Biochemist: The target is a thioredoxin-like fold domain-containing protein.

Its sequence is: MKTFKVLGGGCRNCEMTAKAIAQAAKEAGVEIQLEKVTDMAEILGHGVMSTPGVVLDGQVVHAGGVPAPDQVRAWLDE

The starting minibinder is: PLSAAELFFERNIHRLLRRIERFAERHILGADDDDASDEQRRRRRRFFKRILRFLIRRIKDRDVRRRLRRILRDVEALQ

Backbone model:
């Protein structure tokens, strides 16, 4: 089971990113854990300077802008 | 006592500062050639200022704080 963290606080793009990941997982029939992270110390601890950031199983895979749908699908297939 | 994240942060302060300075030069202050929209640039600046303010409040090293305050002043002057 994959664990996603969406890094960033209270922005539309962060919400869109979380929704896109959740929806893609539902469509793929894949069970995931998804957490929204707003704590600045935790965000900076991952080295992320632009939001939304995406962390997959502890690894930063995306920073800045809403990820494209095909990118999200690729993360689910890893 | 400091959390594990805060200890990592303090141990890596000079690496973090270098990353912040490079990010500012490439994406905030410089004549940057990426294709970011004006809205994306504004969001980038806003979040970057939040990062700077957060660090200035927490970093005890006077030289690092002074350098961060200088960057913040430069970013604010863009407005």
């Amino acid at each position: 089971m994959k664990t996603f963290k969406v890094l960033g606080g209270g922005c539309r793009n962060c919400e869109m990113t979380a929704k896109a990941i959740a929806q893609a997982a539902k469509e793929a029939g894949v069970e995931i854990q998804l957490e929204k992270v707003t704590d600045m110390a935790e965000i900076l601890g991952h080295g992320v300077m632009s939001t939304p950031g995406v962390v997959l199983d502890g690894q930063v895979v995306h920073a800045g802008g809403v990820p494209a749908p095909d990118q999200v699908r690729a993360w689910l297939d890893e | 006592p400091l959390s594990a994240a805060e200890l990592f942060f303090e141990r890596n302060i000079h690496r973090l500062l270098r990353r912040i300075e490079r990010f500012a030069e490439r994406h905030i202050l410089g004549a940057d050639d990426d294709d970011a929209s004006d809205e994306q640039r504004r969001r980038r600046r806003r979040f970057f200022k939040r990062i700077l303010r957060f660090l200035i409040r927490r970093i005890k090293d006077r030289d690092v704080r002074r350098r961060l305050r200088r960057i913040l002043r430069d970013v604010e002057a863009l407005q």

Structural biologist: All structures and binding effects here are computed predictions, not laboratory measurements.

Biochemist: The first candidate changes binder phenylalanine 54 to leucine. This helix 2 ring rests against target Met40, Ala41 and Leu44. Would the mutation help or hurt?

Structural biologist: Hurt, and badly, the prediction says. No reliable binding arrangement emerges. Leucine is still hydrophobic, but probably covers too little of this helical patch.

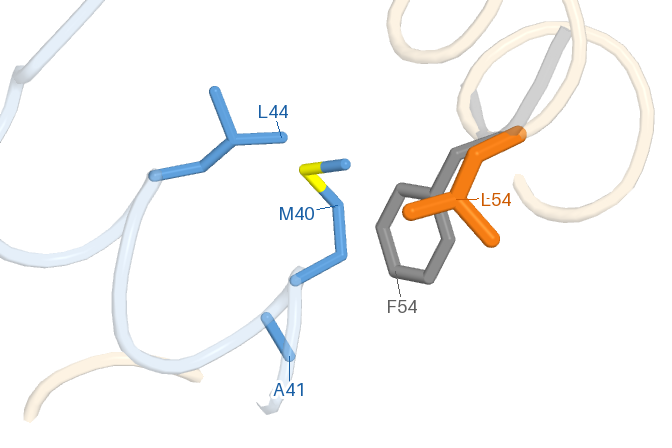
Phenylalanine 54 to leucine, overlaid on the earlier pose, with the old side chain gray, the new one orange, and target Met40, Ala41 and Leu44 blue. Each close-up shows one of several predicted models, with close polar atoms joined by dashes; the text follows the consensus of the predictions, so the two can differ.

Biochemist: In binder helix 2, Arg43 grazes target Asn13, while Ile51 sits against target Leu44 and Met49. Would arginine 43 to threonine with isoleucine 51 to phenylalanine improve our hit?

Structural biologist: No, a large predicted setback, leaving the binder's placement uncertain. The ring may crowd the interface, though either mutation could be responsible.

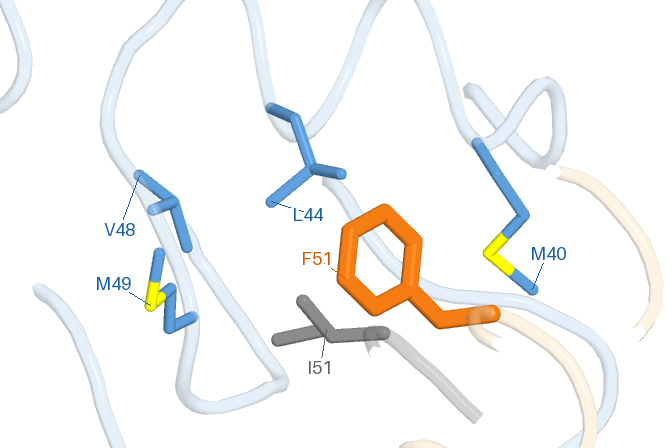
Isoleucine 51 to phenylalanine, with target Met40, Leu44, Val48 and Met49.

Biochemist: What's the likely effect of arginine 43 to tyrosine with phenylalanine 47 to valine? The arginine skims target Asn13; the phenylalanine, also in helix 2, lies across target Met40, Met49, Ser50 and Thr51.

Structural biologist: Likely a large loss in binding, with no dependable complex. Valine may be too short to bridge the target's helix and loop, but its effect isn't isolated.

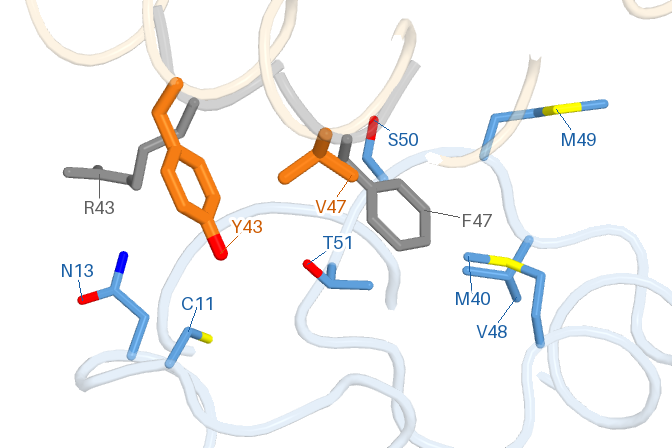
Phenylalanine 47 to valine and arginine 43 to tyrosine, overlaid on the earlier pose near target Asn13, Met40 and Met49.

Biochemist: In binder helix 1, Phe23 leans on target Met49. Would phenylalanine 23 to valine help or hurt?

Structural biologist: Hurt, by the prediction, and the docking becomes uncertain. Aromatic rings pair well with methionine's polarizable sulfur, an interaction valine presumably can't replace.

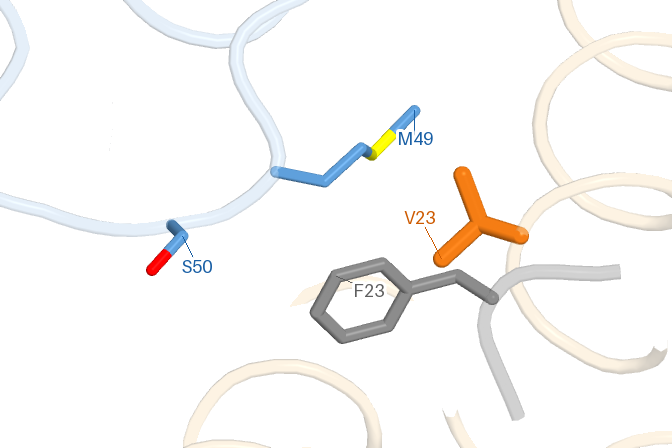
Phenylalanine 23 to valine, with target Met49 and Ser50.

Biochemist: Binder Phe8, in helix 1, brushes target Gly45, and binder Arg44, in helix 2, brushes target Ser50. Would phenylalanine 8 to histidine plus arginine 44 to tyrosine improve on the running best?

Structural biologist: No, a major predicted setback, without a trustworthy placement. Such light contacts don't explain so large a loss.

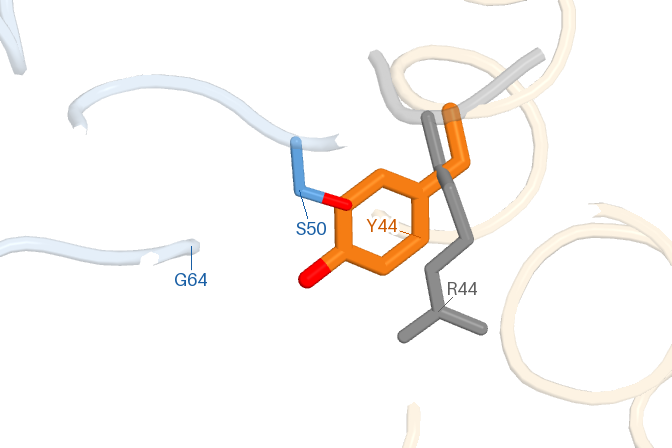
Arginine 44 to tyrosine, overlaid on the earlier pose near target Ser50 and Gly64.

Biochemist: What's the likely effect of phenylalanine 47 to isoleucine alone, replacing the ring that spans target Met40, Met49, Ser50 and Thr51?

Structural biologist: Likely a steep loss in binding, and the new contacts can't be assigned. Hydrophobicity alone seems insufficient; the ring's reach and flat shape probably matter.

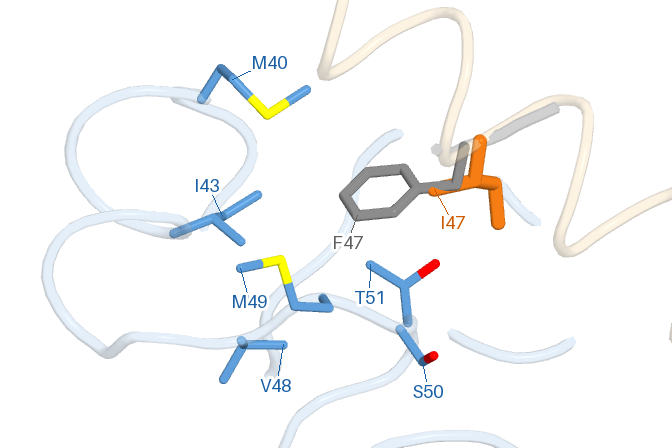
Phenylalanine 47 to isoleucine, overlaid on the earlier pose near target Met40, Met49, Ser50 and Thr51.

Biochemist: Now that same ring changes, phenylalanine 47 to tyrosine, alongside isoleucine 20 to lysine. The isoleucine, in helix 1, touches target Met49. Help or hurt?

Structural biologist: Hurt, severely, with no convincing complex predicted. Both mutations bring polar groups toward the target's methionines, where burial could be costly, but I can't separate their effects.

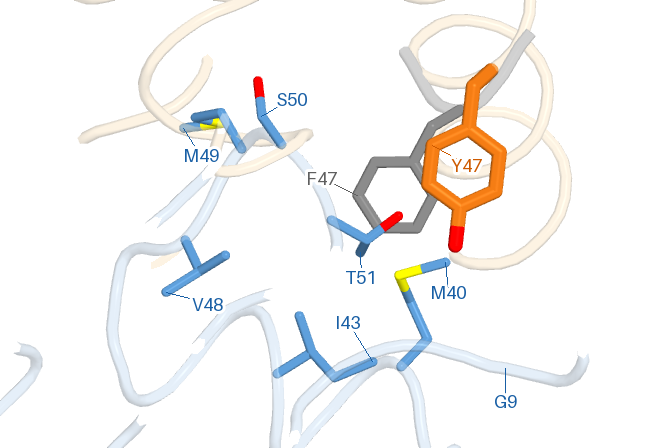
Phenylalanine 47 to tyrosine, overlaid on the earlier pose near target Met40, Ile43, Met49 and Thr51.

Biochemist: Binder Arg19, in helix 1, lies against target Gly47 and hydrogen-bonds to its backbone. Would arginine 19 to tyrosine improve our hit?

Structural biologist: No, a large computed setback, and the binder finds no clear position. A rigid, bulky ring may fit poorly against this loop.

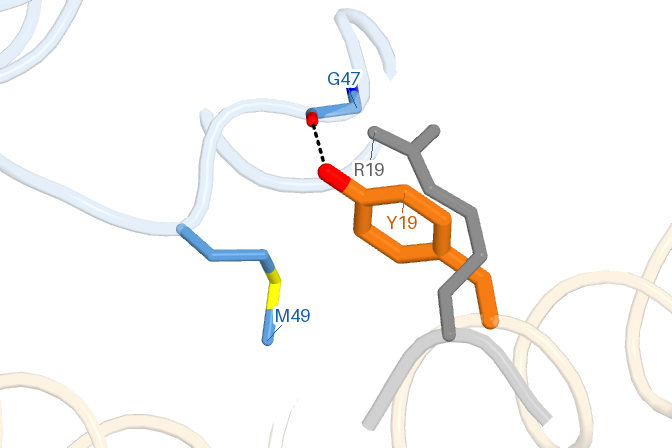
Arginine 19 to tyrosine, with target Gly47 and Met49.

Biochemist: What's the likely effect of arginine 19 to glutamate with phenylalanine 8 to asparagine? The old residues provide that bond to target Gly47 and a glancing touch on target Gly45.

Structural biologist: Likely no real change, so the starting design stays. Binder Glu19 just reaches target Met49, binder Asn8 makes no lasting contact, and binder Phe47 loses its packing against target Ser50. The hydrogen bond looks dispensable, suggesting that tyrosine's problem was shape.

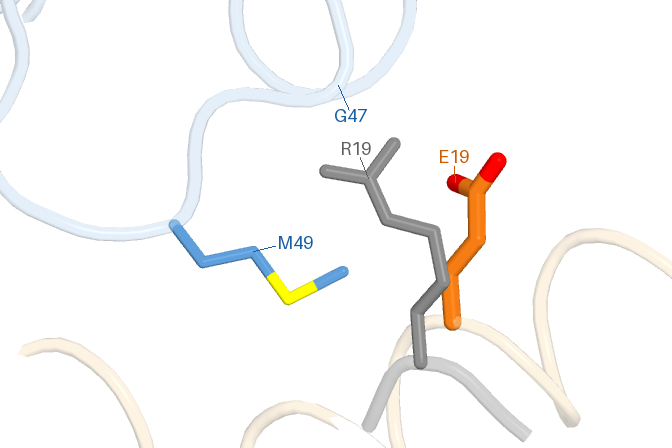
Arginine 19 to glutamate, with target Gly47 and Met49.

Biochemist: Would phenylalanine 23 to isoleucine, where the ring meets target Met49, help or hurt?

Structural biologist: Hurt, heavily, with the predicted arrangement unresolved. Both valine and isoleucine fall short, so this position seems to prefer a ring to a shorter, branched side chain.

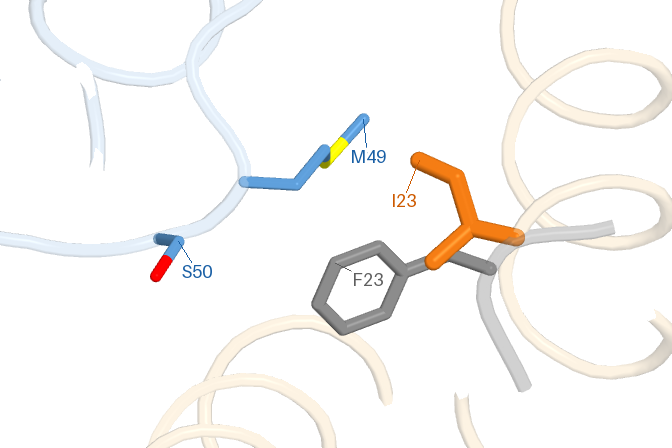
Phenylalanine 23 to isoleucine, with target Met49 and Ser50.

Biochemist: Would phenylalanine 54 to isoleucine, replacing the ring over target Met40, Ala41 and Leu44, improve on the running best?

Structural biologist: No, a severe predicted setback, with no credible docking. Like leucine, isoleucine probably offers too little surface.

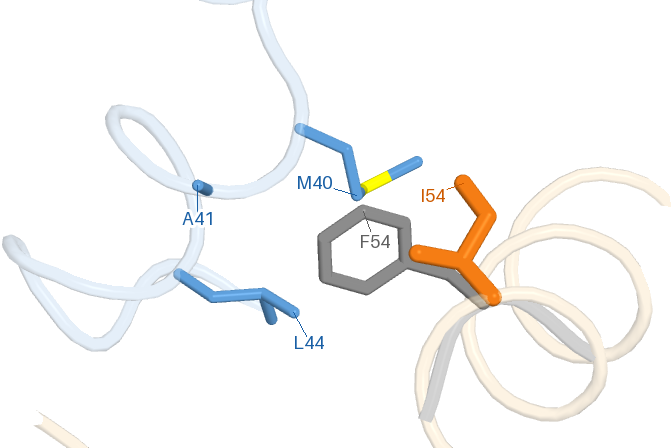
Phenylalanine 54 to isoleucine, overlaid on the earlier pose near target Met40, Ala41 and Leu44.

Biochemist: Binder Phe9, in helix 1, grazes target Leu44, while binder Ile51 nestles against target Leu44 and Met49. What's the likely effect of phenylalanine 9 to tryptophan with isoleucine 51 to leucine?

Structural biologist: Likely a loss in binding, and the contacts become uncertain. Added bulk at 9 or altered branching at 51 could spoil the fit.

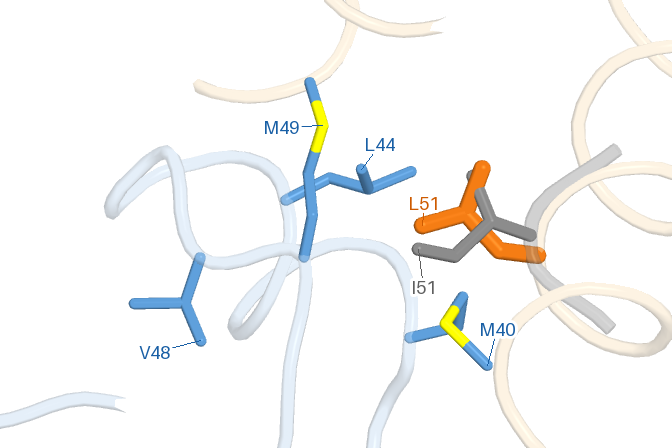
Isoleucine 51 to leucine, with target Met40, Leu44, Val48 and Met49.

Biochemist: Would arginine 44 to tyrosine alone help or hurt? That arginine only skims target Ser50.

Structural biologist: Hurt, greatly, with no reliable complex predicted. This mutation could therefore account for the earlier loss when paired with binder His8, though the faint contact doesn't tell us why.

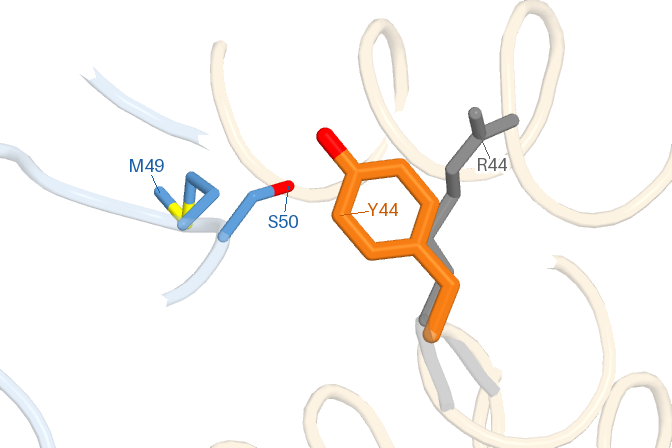
Arginine 44 to tyrosine, overlaid on the earlier pose near target Met49 and Ser50.

Biochemist: Would phenylalanine 54 to tryptophan, at the contact with target Met40, Ala41 and Leu44, improve our hit?

Structural biologist: Yes, a predicted improvement, and it becomes the running best. Binder Trp54 keeps those partners, and binder Ile51 now also reaches target Met40. The broader ring probably covers the patch more fully, consistent with the losses from leucine and isoleucine.

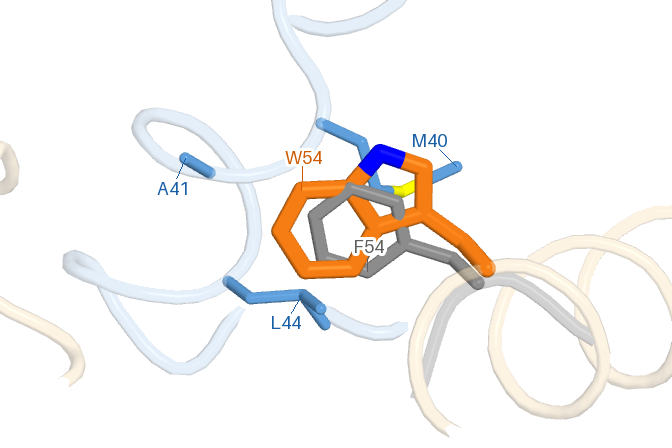
Phenylalanine 54 to tryptophan, with target Met40, Ala41 and Leu44.

Biochemist: With binder Trp54 carried forward, what's the likely effect of isoleucine 20 to tyrosine plus arginine 44 to lysine? The isoleucine rests on target Met49; the arginine brushes target Ser50.

Structural biologist: Likely a large loss in binding, with the placement in doubt. Tyrosine may crowd the methionine, or lysine may not replace arginine despite keeping its charge.

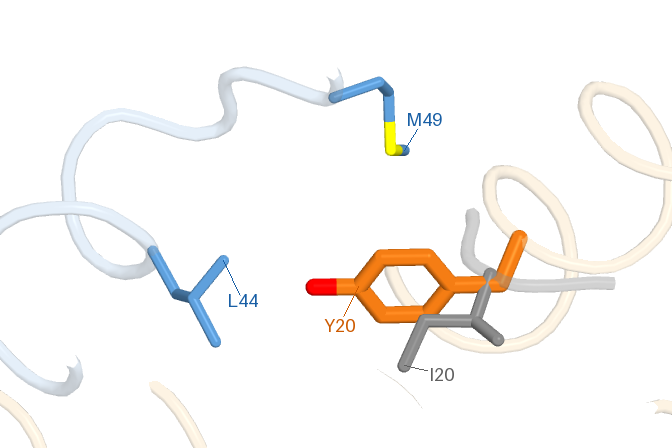
Isoleucine 20 to tyrosine, with target Leu44 and Met49.

Biochemist: Would arginine 19 to glutamate with leucine 55 to lysine help or hurt? The arginine bonds to target Gly47's backbone; the leucine, in helix 2, meets target Leu44.

Structural biologist: Hurt, sharply, and no clear complex is predicted. Glutamate was tolerated earlier in another combination, so I suspect the lysine, which puts a charge beside a hydrophobic residue.

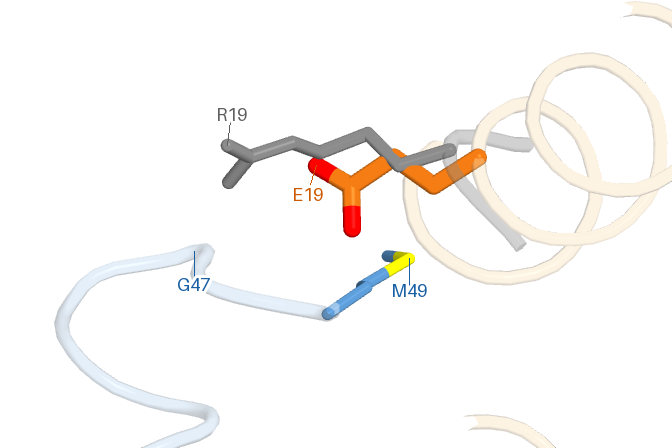
Arginine 19 to glutamate, overlaid on the earlier pose near target Gly47 and Met49.

Biochemist: Binder Ile51 now contacts target Met40, Leu44 and Met49. Would isoleucine 51 to phenylalanine alone improve on the running best?

Structural biologist: No, a large predicted setback, without a dependable arrangement. The space among those side chains is probably too tight for a ring.

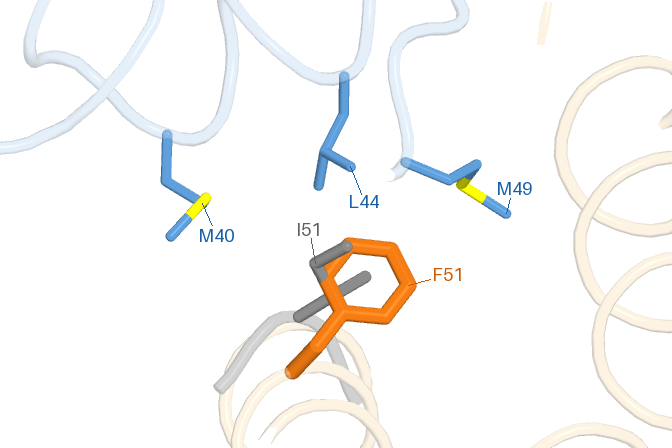
Isoleucine 51 to phenylalanine, with target Met40, Leu44 and Met49.

Biochemist: What's the likely effect of alanine 4 to proline with phenylalanine 9 to valine? In the running best, neither helix 1 residue consistently touches the target.

Structural biologist: Likely a large gain in binding, so both carry forward. Binder Pro4 makes no lasting contact, but binder Val9 settles against target Ala41. Binder Phe8 and Leu16 also gain packing against target Gly45 and Leu44, respectively. Smaller valine may let helix 1 sit closer, while proline may suit the helix's start; neither earns the credit alone.

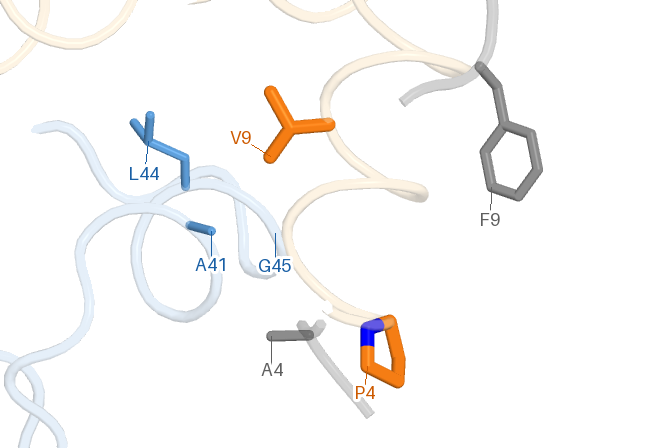
Phenylalanine 9 to valine and alanine 4 to proline, with the old binder overlaid on the new pose near target Ala41, Leu44 and Gly45.

Biochemist: In binder helix 2, Gln40 has no consistent target partner, and Arg50 lies against target Met40. Would glutamine 40 to glutamate with arginine 50 to glutamine help or hurt?

Structural biologist: Neither, really, in the prediction, so the running best stays. Binder Glu40 remains without a partner, and binder Gln50 only grazes the methionine, suggesting that the arginine's packing contributes little.

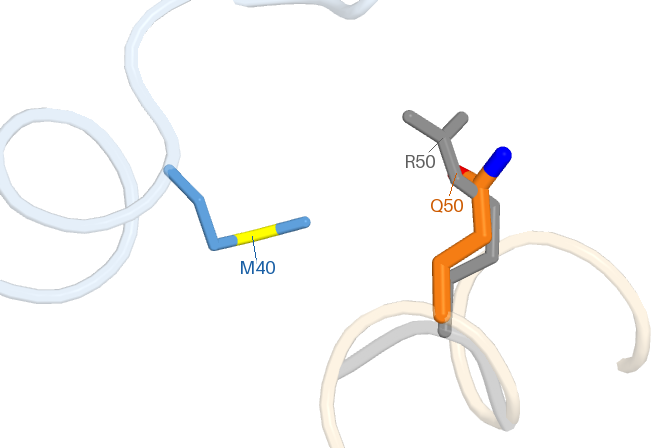
Arginine 50 to glutamine, with target Met40.

Biochemist: Which design comes out best overall?

Structural biologist: The one combining alanine 4 to proline, phenylalanine 9 to valine and phenylalanine 54 to tryptophan. It is predicted to bind far better than the start, with a confidently modelled interface.

Its sequence is: PLSPAELFVERNIHRLLRRIERFAERHILGADDDDASDEQRRRRRRFFKRILRWLIRRIKDRDVRRRLRRILRDVEALQ

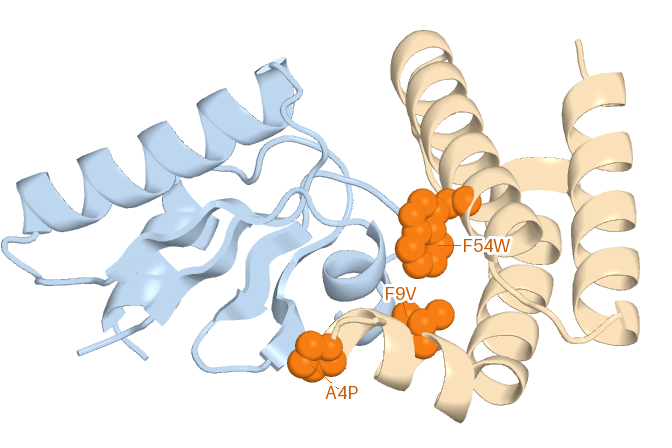
The final complex, with the target pale blue, the binder pale orange, and side chains differing from the start as orange spheres.

Biochemist: So what does this target want from a binder?

Structural biologist: The predictions favor closely fitted hydrophobic cover over target Met40, Ala41, Leu44 and Met49. On binder helix 2, that means phenylalanine at 47, isoleucine at 51, a broad aromatic at 54, preferably tryptophan, and probably leucine at 55.

On binder helix 1, they favor phenylalanine at 23, probably isoleucine at 20, and valine at 9 together with proline at 4. In that arrangement, binder Ala5 and Glu6 also meet target Ala41, and the alanine reaches target Glu42. The contacts made by binder Arg19 and Arg50 appear negotiable, whereas binder Arg44 seems worth keeping, for unclear reasons.

In the binder, the predictions argue against smaller aliphatic replacements at 23, 47 or 54, phenylalanine at 51, and tyrosine at 19 or 44. Lysine at 20 or 55 also looks unfavorable, though that evidence comes only from paired mutations.